Nanobody design against phosphoenolpyruvate--glycerone phosphotransferase

Target sequence: MIGIILVSHSQKITDGTKEMIEEMTGKCDQVRIISAGGTGDGRIGTNAIMIMEAIEANKDCQNIFIFCDIGSAVLSSESAVDLIEDSELLSKVEIIDAPLVEGSFAVAVKSTVTQEKEEILSELSYL

Starting nanobody binder, numbered sequentially along the chain: QVQLQESGGGLVQAGGSLRLSCAASGNTRSINEMGWYRQAPGKEREFVAAIDYGGRTVYADSVKGRFTISRDNAKNTVYLQMNSLKPEDTAVYYCASIDYEYWGQGTQVTVSS

Predicted complex (target, then binder):
Amino acid sequence: MIGIILVSHSQKITDGTKEMIEEMTGKCDQVRIISAGGTGDGRIGTNAIMIMEAIEANKDCQNIFIFCDIGSAVLSSESAVDLIEDSELLSKVEIIDAPLVEGSFAVAVKSTVTQEKEEILSELSYL
Amino acid sequence: QVQLQESGGGLVQAGGSLRLSCAASGNTRSINEMGWYRQAPGKEREFVAAIDYGGRTVYADSVKGRFTISRDNAKNTVYLQMNSLKPEDTAVYYCASIDYEYWGQGTQVTVSS
């Protein structure tokens, strides 16, 4: 299973991105998508504790890919990774340098047909 | 700009308790998550606990069940209740924003055997 975590200052952005991806892929056992944008209470901002909880919720995944929309979302995601003590879980987590919507869509779709990390991430070369 | 000020440190015997406070002043709207970090002599700083504005918490494994983080949003203050203290809890405790942008000056906690 491949875990995808969506991070933005807006929960609406990450909720909409997840909805769009799941419409294309359907709910399947190969991909788990977590919307982790916003502060957790409807305000604009980020929440590193929410992102950390999303990482932990994907602990059974073989790889966990984090997509961010802007630089301060990247900083919050890095703070969340710093909170993880489990080295096995940490080895699975990557913050992906790709556009939030296009990158997460490409990775999610590819993850429905392969679970090989290098094959999945090769989709980002077309962006 | 935000200023963080810790208080409540001191000397305590093993098995005892302390309560740390972190008062935030300035433009505190820029901080959602606040936490406690600690640094023992000769060691790297390590994470202790964090709390967001809505009350979500996370704890380092070494303090789970012994420490409790809480906050009073009206006072812009975060608390760390430390129970069942051990000599290995001896450190300077820092209040900080979770993105490391803002740090307090630190308060010393010394746990004697």

All structures and changes in binding described here are computed predictions, not measurements.

1. With aspartate in place of Asn32 and phenylalanine in place of Tyr100, the binder is predicted to bind less tightly. Asp32 trades a hydrogen bond to the target's Thr46 backbone for a salt bridge with its Arg43. Phe100 lacks the hydroxyl that bonded to target Asp82, and binder Ile98 loses its backbone bond to target Ser79. The starting sequence remains the working design.

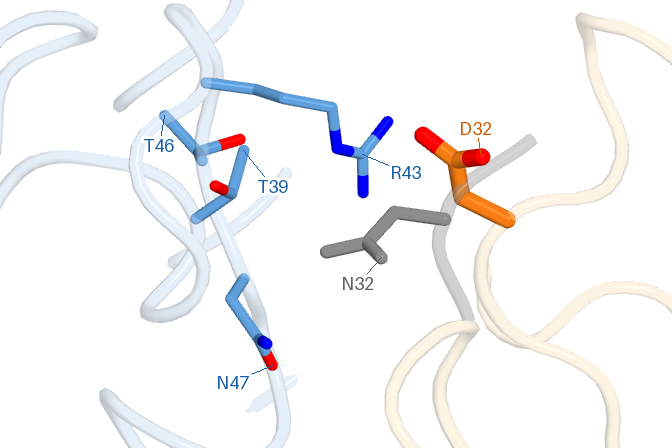
Aspartate in place of Asn32 near target Arg43 and Thr46, with the old side chain gray, the new one orange and target residues blue. The close-ups each come from a single predicted structure, whose polar contacts are dashed; the discussion ignores those that don't recur across predictions.

2. As far as predicted binding goes, glycine in place of Arg56 with leucine in place of Ile98 is very detrimental. Arg56 lies against target Ile49 and Met50 and pairs with target Glu53, which glycine cannot do. Leu98 gives up isoleucine's contacts with target Ala48 and Leu83 and only grazes target Ser79. Either loss could be responsible.

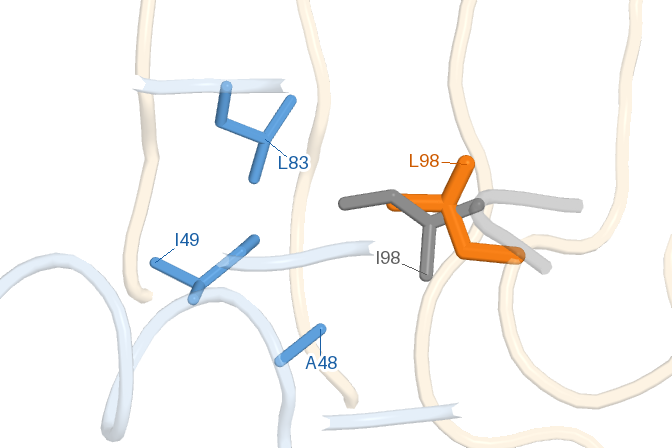
Leucine in place of Ile98, with target Ala48, Ile49 and Leu83.

3. If arginine in place of Asn32 and histidines in place of Arg56 and Tyr100 are introduced, the predicted verdict is severe impairment. The mutant cannot be placed reliably on the target. Removing the salt bridge to target Glu53 may contribute, as may putting a positive charge near target Arg43.

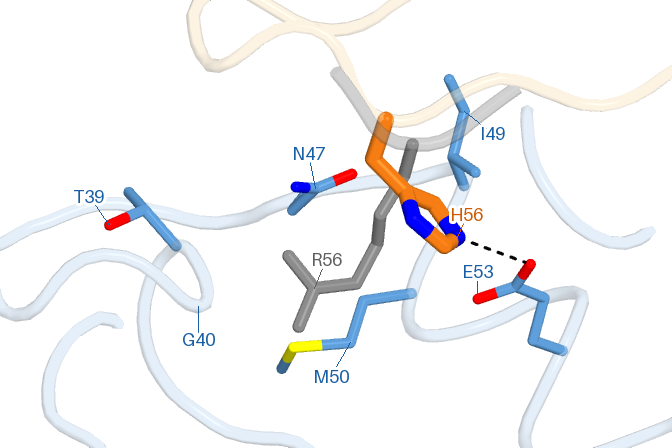
Histidine in place of Arg56, with target Ile49, Met50 and Glu53.

4. With isoleucine in place of Thr57, the modelled binder holds the target about as tightly. Both residues only brush target Ile49, so the added hydrophobic surface probably has little to rest against. The working design keeps threonine.

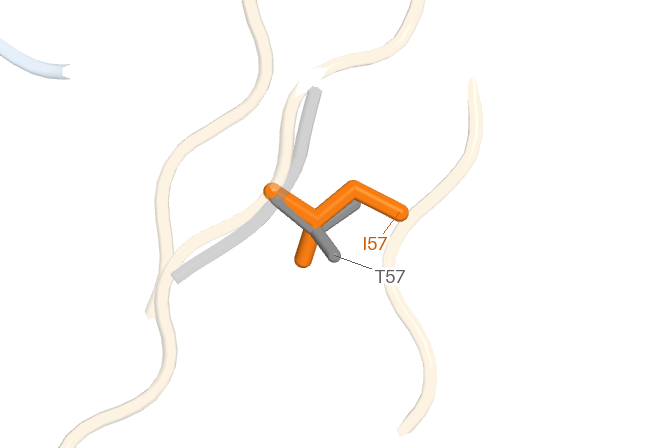
Isoleucine in place of Thr57, with no target residue near enough to draw.

5. For predicted binding, phenylalanine in place of Tyr53 is neutral. Either ring lies against target Arg43, which suggests that the hydroxyl is dispensable. The mutation is not carried forward.

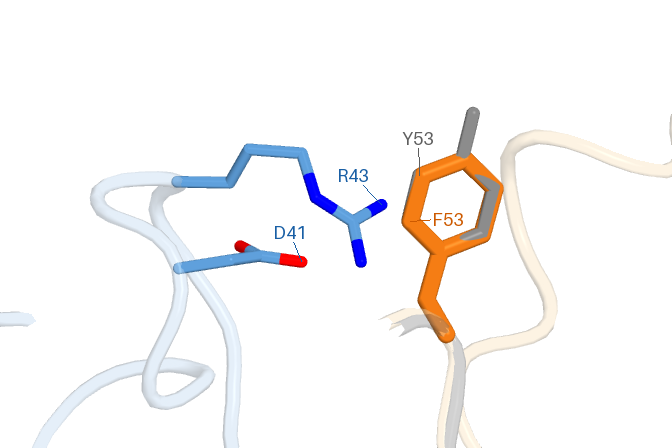
Phenylalanine in place of Tyr53, with target Asp41 and Arg43.

6. If the binder has isoleucine in place of Glu33, tyrosine in place of Arg56 and methionine in place of Val58, the computed result is a large impairment. No trustworthy complex emerges. All three original residues touch target Ile49, and the new side chains can reproduce neither Glu33's hydrogen bond to the target's Ala48 backbone nor Arg56's salt bridge. Their separate effects are unknown.

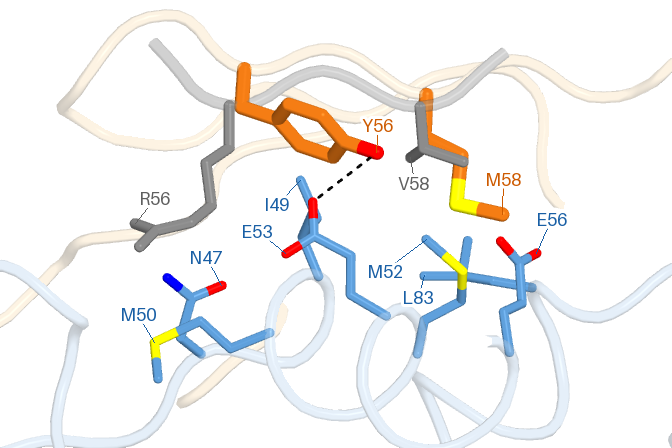
Tyrosine in place of Arg56 and methionine in place of Val58, with target Ile49, Met52 and Glu53.

7. With proline in place of Asp52, the binder is expected to bind far less tightly, and its position becomes uncertain. Asp52 hydrogen-bonds to target Asn47. Proline's side chain cannot do this, and its rigid ring may also distort CDR2.

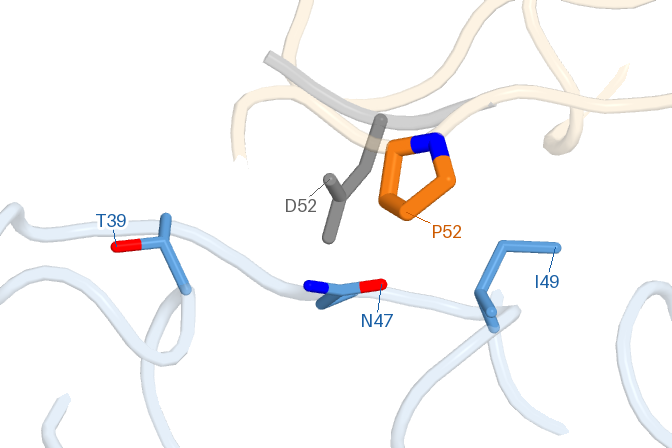
Proline in place of Asp52, with target Thr39, Asn47 and Ile49.

8. As far as modelled binding goes, leucine in place of Asn32, phenylalanine in place of Ile51 and histidine in place of Asp99 are together highly detrimental. Leucine cannot keep the hydrogen bond to target Thr46, while Ile51 and Asp99 make only glancing contact to begin with. With no dependable structure for the mutant, the cause is unclear.

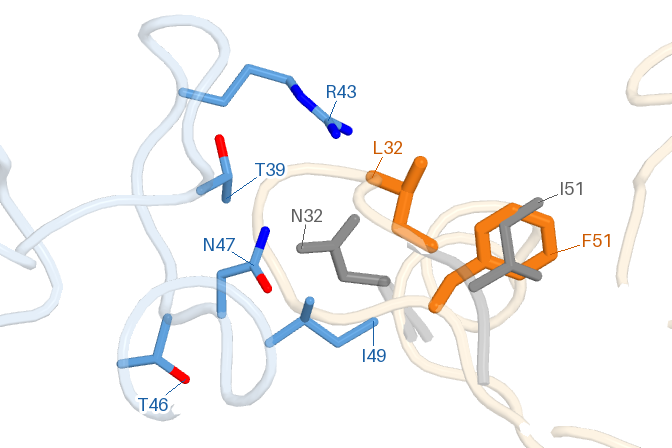
Leucine in place of Asn32 and phenylalanine in place of Ile51, laid onto the earlier pose near target Thr46 and Ile49.

9. If threonine in place of Glu33, glutamate in place of Tyr53 and asparagine in place of Tyr100 are introduced, the predicted verdict is improvement. The shorter Thr33 keeps the bond to the target's Ala48 backbone, adds one to its Asn47, and nestles against its Ala48 and Ile49. Binder Glu53 pairs with target Arg43, though close to the like-charged target Asp41. Asn100 makes no lasting contact, and binder Ile98 leaves target Ala48 and Leu83. Meanwhile, the unchanged binder Asp99 gains hydrogen bonds to target Ser76 and the Ala48 backbone. No single mutation can be credited, and all three enter the working design.

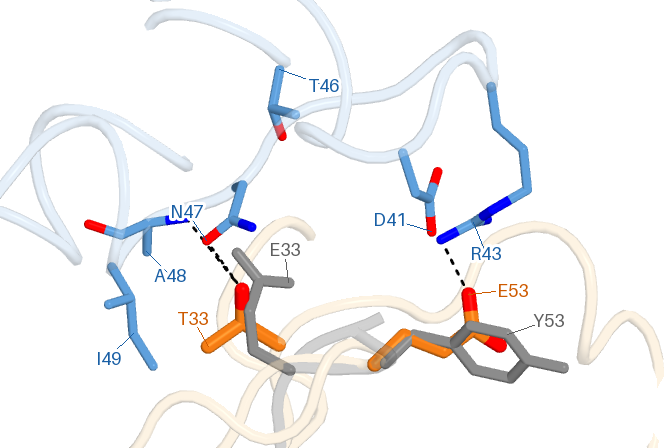
Threonine in place of Glu33 and glutamate in place of Tyr53, with target Asp41, Arg43, Asn47 and Ala48.

10. With isoleucine in place of Thr33, predicted binding is much weaker, and no binding mode is credible. Isoleucine branches like threonine but is larger and has no hydroxyl. The site beside target Asn47 and Ala48 therefore seems to favor a compact hydrogen-bonding group.

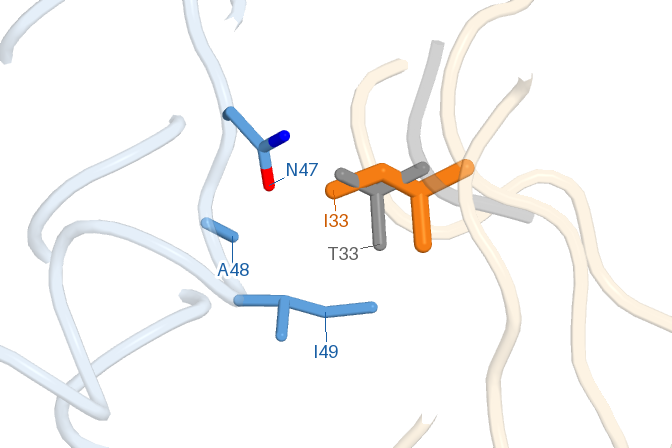
Isoleucine in place of Thr33, with target Asn47, Ala48 and Ile49.

11. For computed binding, leucines in place of Ile31 and Asp99 with asparagine in place of Val58 are strongly detrimental. The binder adopts a different pose. Position 58 leaves target Ile49 and Met52 for Thr112, while Leu99 lands on target Phe105, Ala106, Val109 and Glu123. Leu31 has no stable partner. Swapping polar and hydrophobic character at positions 58 and 99 plausibly spoils the original fit.

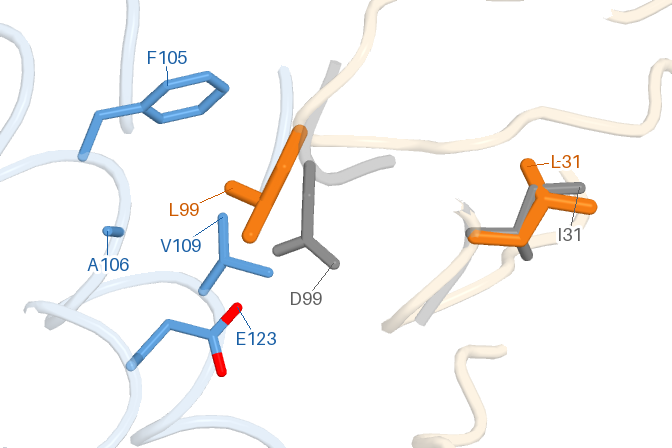
Leucines in place of Asp99 and Ile31, with the earlier binder laid onto the mutant's pose near target Phe105, Ala106, Val109 and Glu123.

12. If glutamine is put in place of Asp99, the prediction is a large impairment. Gln99 still bonds to target Ser76 and the Ala48 backbone, and adds target Thr46, so its own contacts do not explain the result. However, binder Asn32 loses contacts with target Thr39 and Arg43, and binder Thr33 loses its bond to target Asn47. The longer, uncharged side chain may unsettle these neighbors.

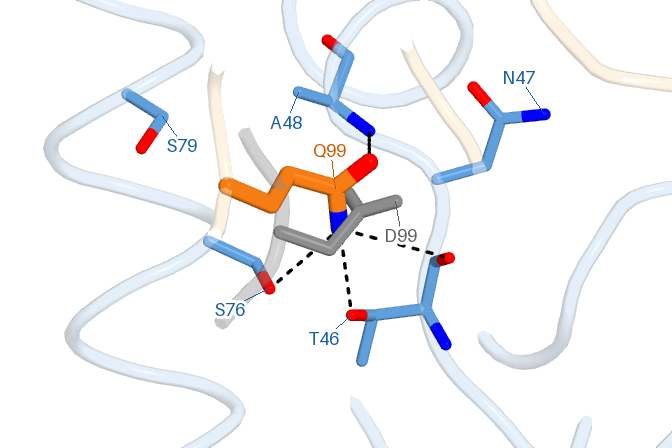
Glutamine in place of Asp99, with target Thr46, Asn47, Ala48 and Ser76.

13. With phenylalanines in place of Glu53 and Ile98, the binder is predicted to bind more tightly. Phe53 rests on target Arg43, giving up the salt bridge but removing the negative charge near target Asp41. Phe98 keeps the backbone bond to target Ser79, and its larger side chain reaches the hydrophobic target Leu83. Binder Tyr37 also gains contact with target Asp82, and binder Asp99 bonds to target Thr46. Both mutations join the working design, their individual shares unresolved.

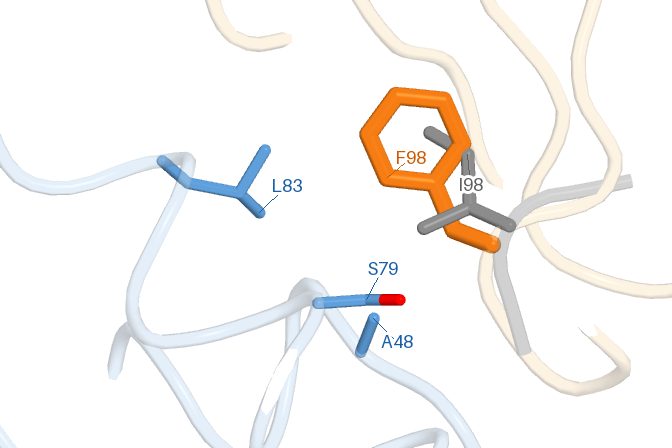
Phenylalanine in place of Ile98, with target Ala48, Ser79 and Leu83.

14. As far as predicted binding goes, histidine in place of Arg29 with glycine in place of Thr33 is detrimental. His29 gains a backbone hydrogen bond to target Arg43, and binder Ala50 and Arg56 settle against target Ile49. These gains apparently fail to offset Gly33's loss of threonine's contacts with target Asn47, Ala48 and Ile49.

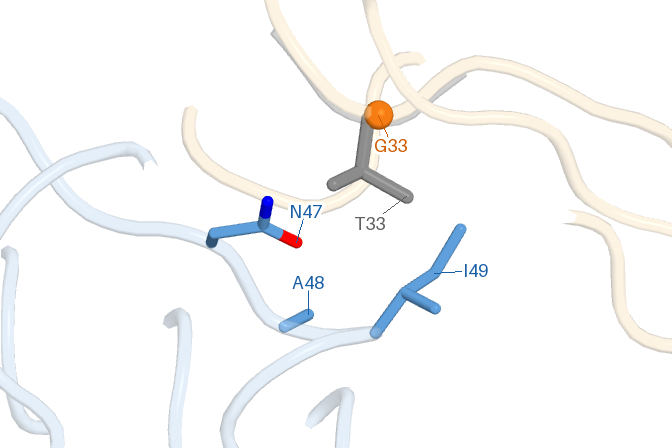
Glycine in place of Thr33, with target Asn47, Ala48 and Ile49.

15. If proline in place of Asp52 is introduced into the current working design, the computed verdict is again severe impairment. Pro52 touches target Ile49, but both position 52 and binder Thr33 lose their hydrogen bonds to target Asn47. The aspartate seems to support a shared polar network.

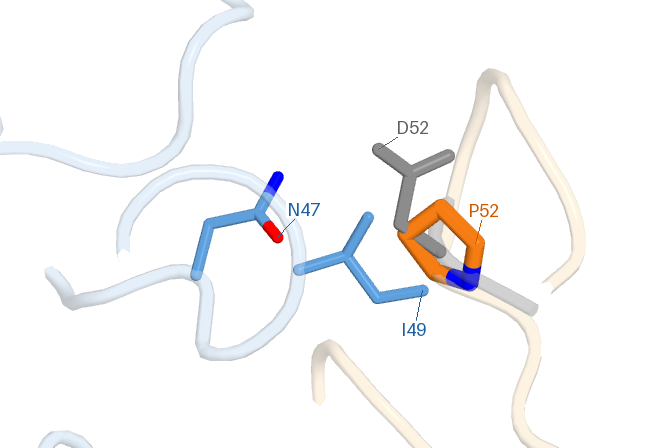
Proline in place of Asp52, with target Asn47 and Ile49.

16. With isoleucine in place of Asn32, the binder is expected to bind about as tightly. Nonpolar contact with target Thr39 and Asn47 replaces the hydrogen bond to the target's Thr46 backbone, apparently an even exchange. The working design retains asparagine.

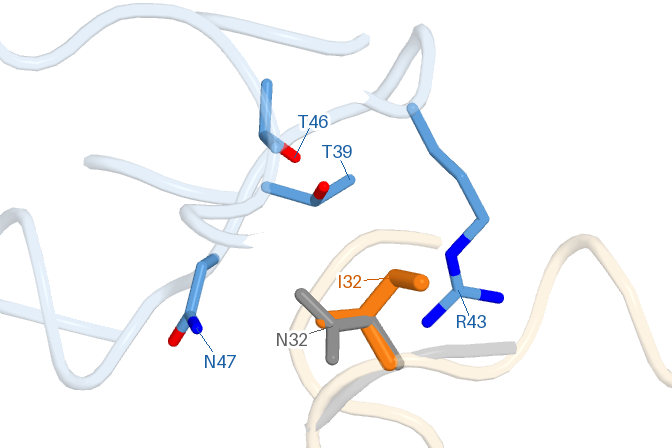
Isoleucine in place of Asn32, with target Thr39, Thr46 and Asn47.

17. For predicted binding, arginine in place of Glu101 is beneficial. Glutamate touches target Leu75 but sits near the like-charged target Glu78. Arginine keeps the Leu75 contact, forms salt bridges with target Glu78 and Asp82, and hydrogen-bonds to target Ser79. Turning repulsion into attraction along this acidic helix likely explains the gain. Arg101 enters the working design.

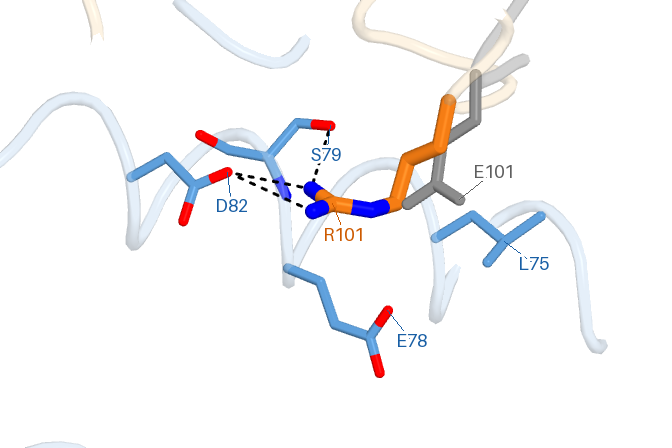
Arginine in place of Glu101, with target Leu75, Glu78, Ser79 and Asp82.

18. If isoleucine in place of Val58 and alanine in place of Arg101 are introduced, the modelled outcome is impairment. Ile58 touches target Ile49 and Met52 as valine does, whereas Ala101 keeps only the contact with target Leu75. The lost salt bridges and hydrogen bond are the likelier cause, and neither mutation is kept.

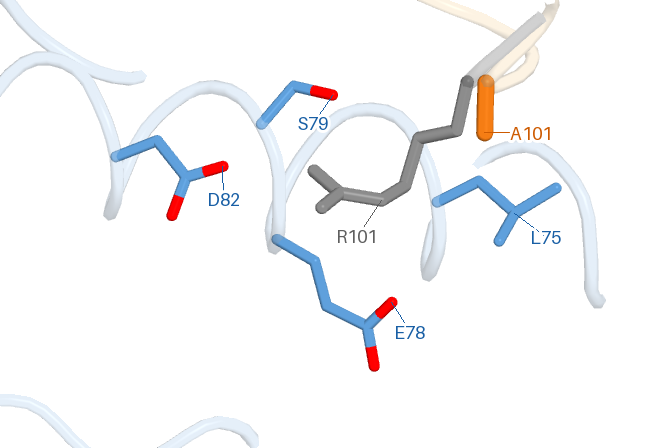
Alanine in place of Arg101, with target Leu75, Glu78, Ser79 and Asp82.

The best design overall is mutant 17, which carries Thr33, Phe53, Phe98, Asn100 and Arg101. It is predicted to bind far better than the starting nanobody, with a confidently modelled interface.

Final sequence: QVQLQESGGGLVQAGGSLRLSCAASGNTRSINTMGWYRQAPGKEREFVAAIDFGGRTVYADSVKGRFTISRDNAKNTVYLQMNSLKPEDTAVYYCASFDNRYWGQGTQVTVSS

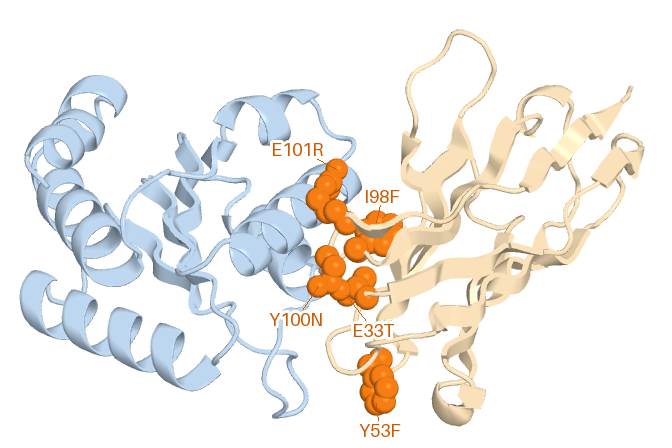
The final complex, with the target pale blue, the binder pale orange and side chains that differ from the start as orange spheres.

The predictions favor short polar side chains at binder positions 33, 52 and 99. Threonine and the two aspartates together hydrogen-bond to target Thr46, Asn47, Ala48 and Ser76. They also favor arginines facing the acidic helices: binder Arg56 against target Glu53, and binder Arg101 against target Glu78 and Asp82, with binder Tyr37 also bonding to Asp82. Hydrophobic groups complete the fit, with binder Val58 on target Ile49 and Met52, binder Phe47 and Phe98 on target Leu83, and a ring at position 53 on target Arg43.

Binder positions 32 and 57 tolerate isoleucine, and the best design needs no steady contact from position 100. The predictions argue against isoleucine at 33, proline at 52, glutamine at 99 and a negative charge at 101. Stripping the side chain from 33 or replacing Arg56 also looks unfavorable, although those mutations are tested only alongside others.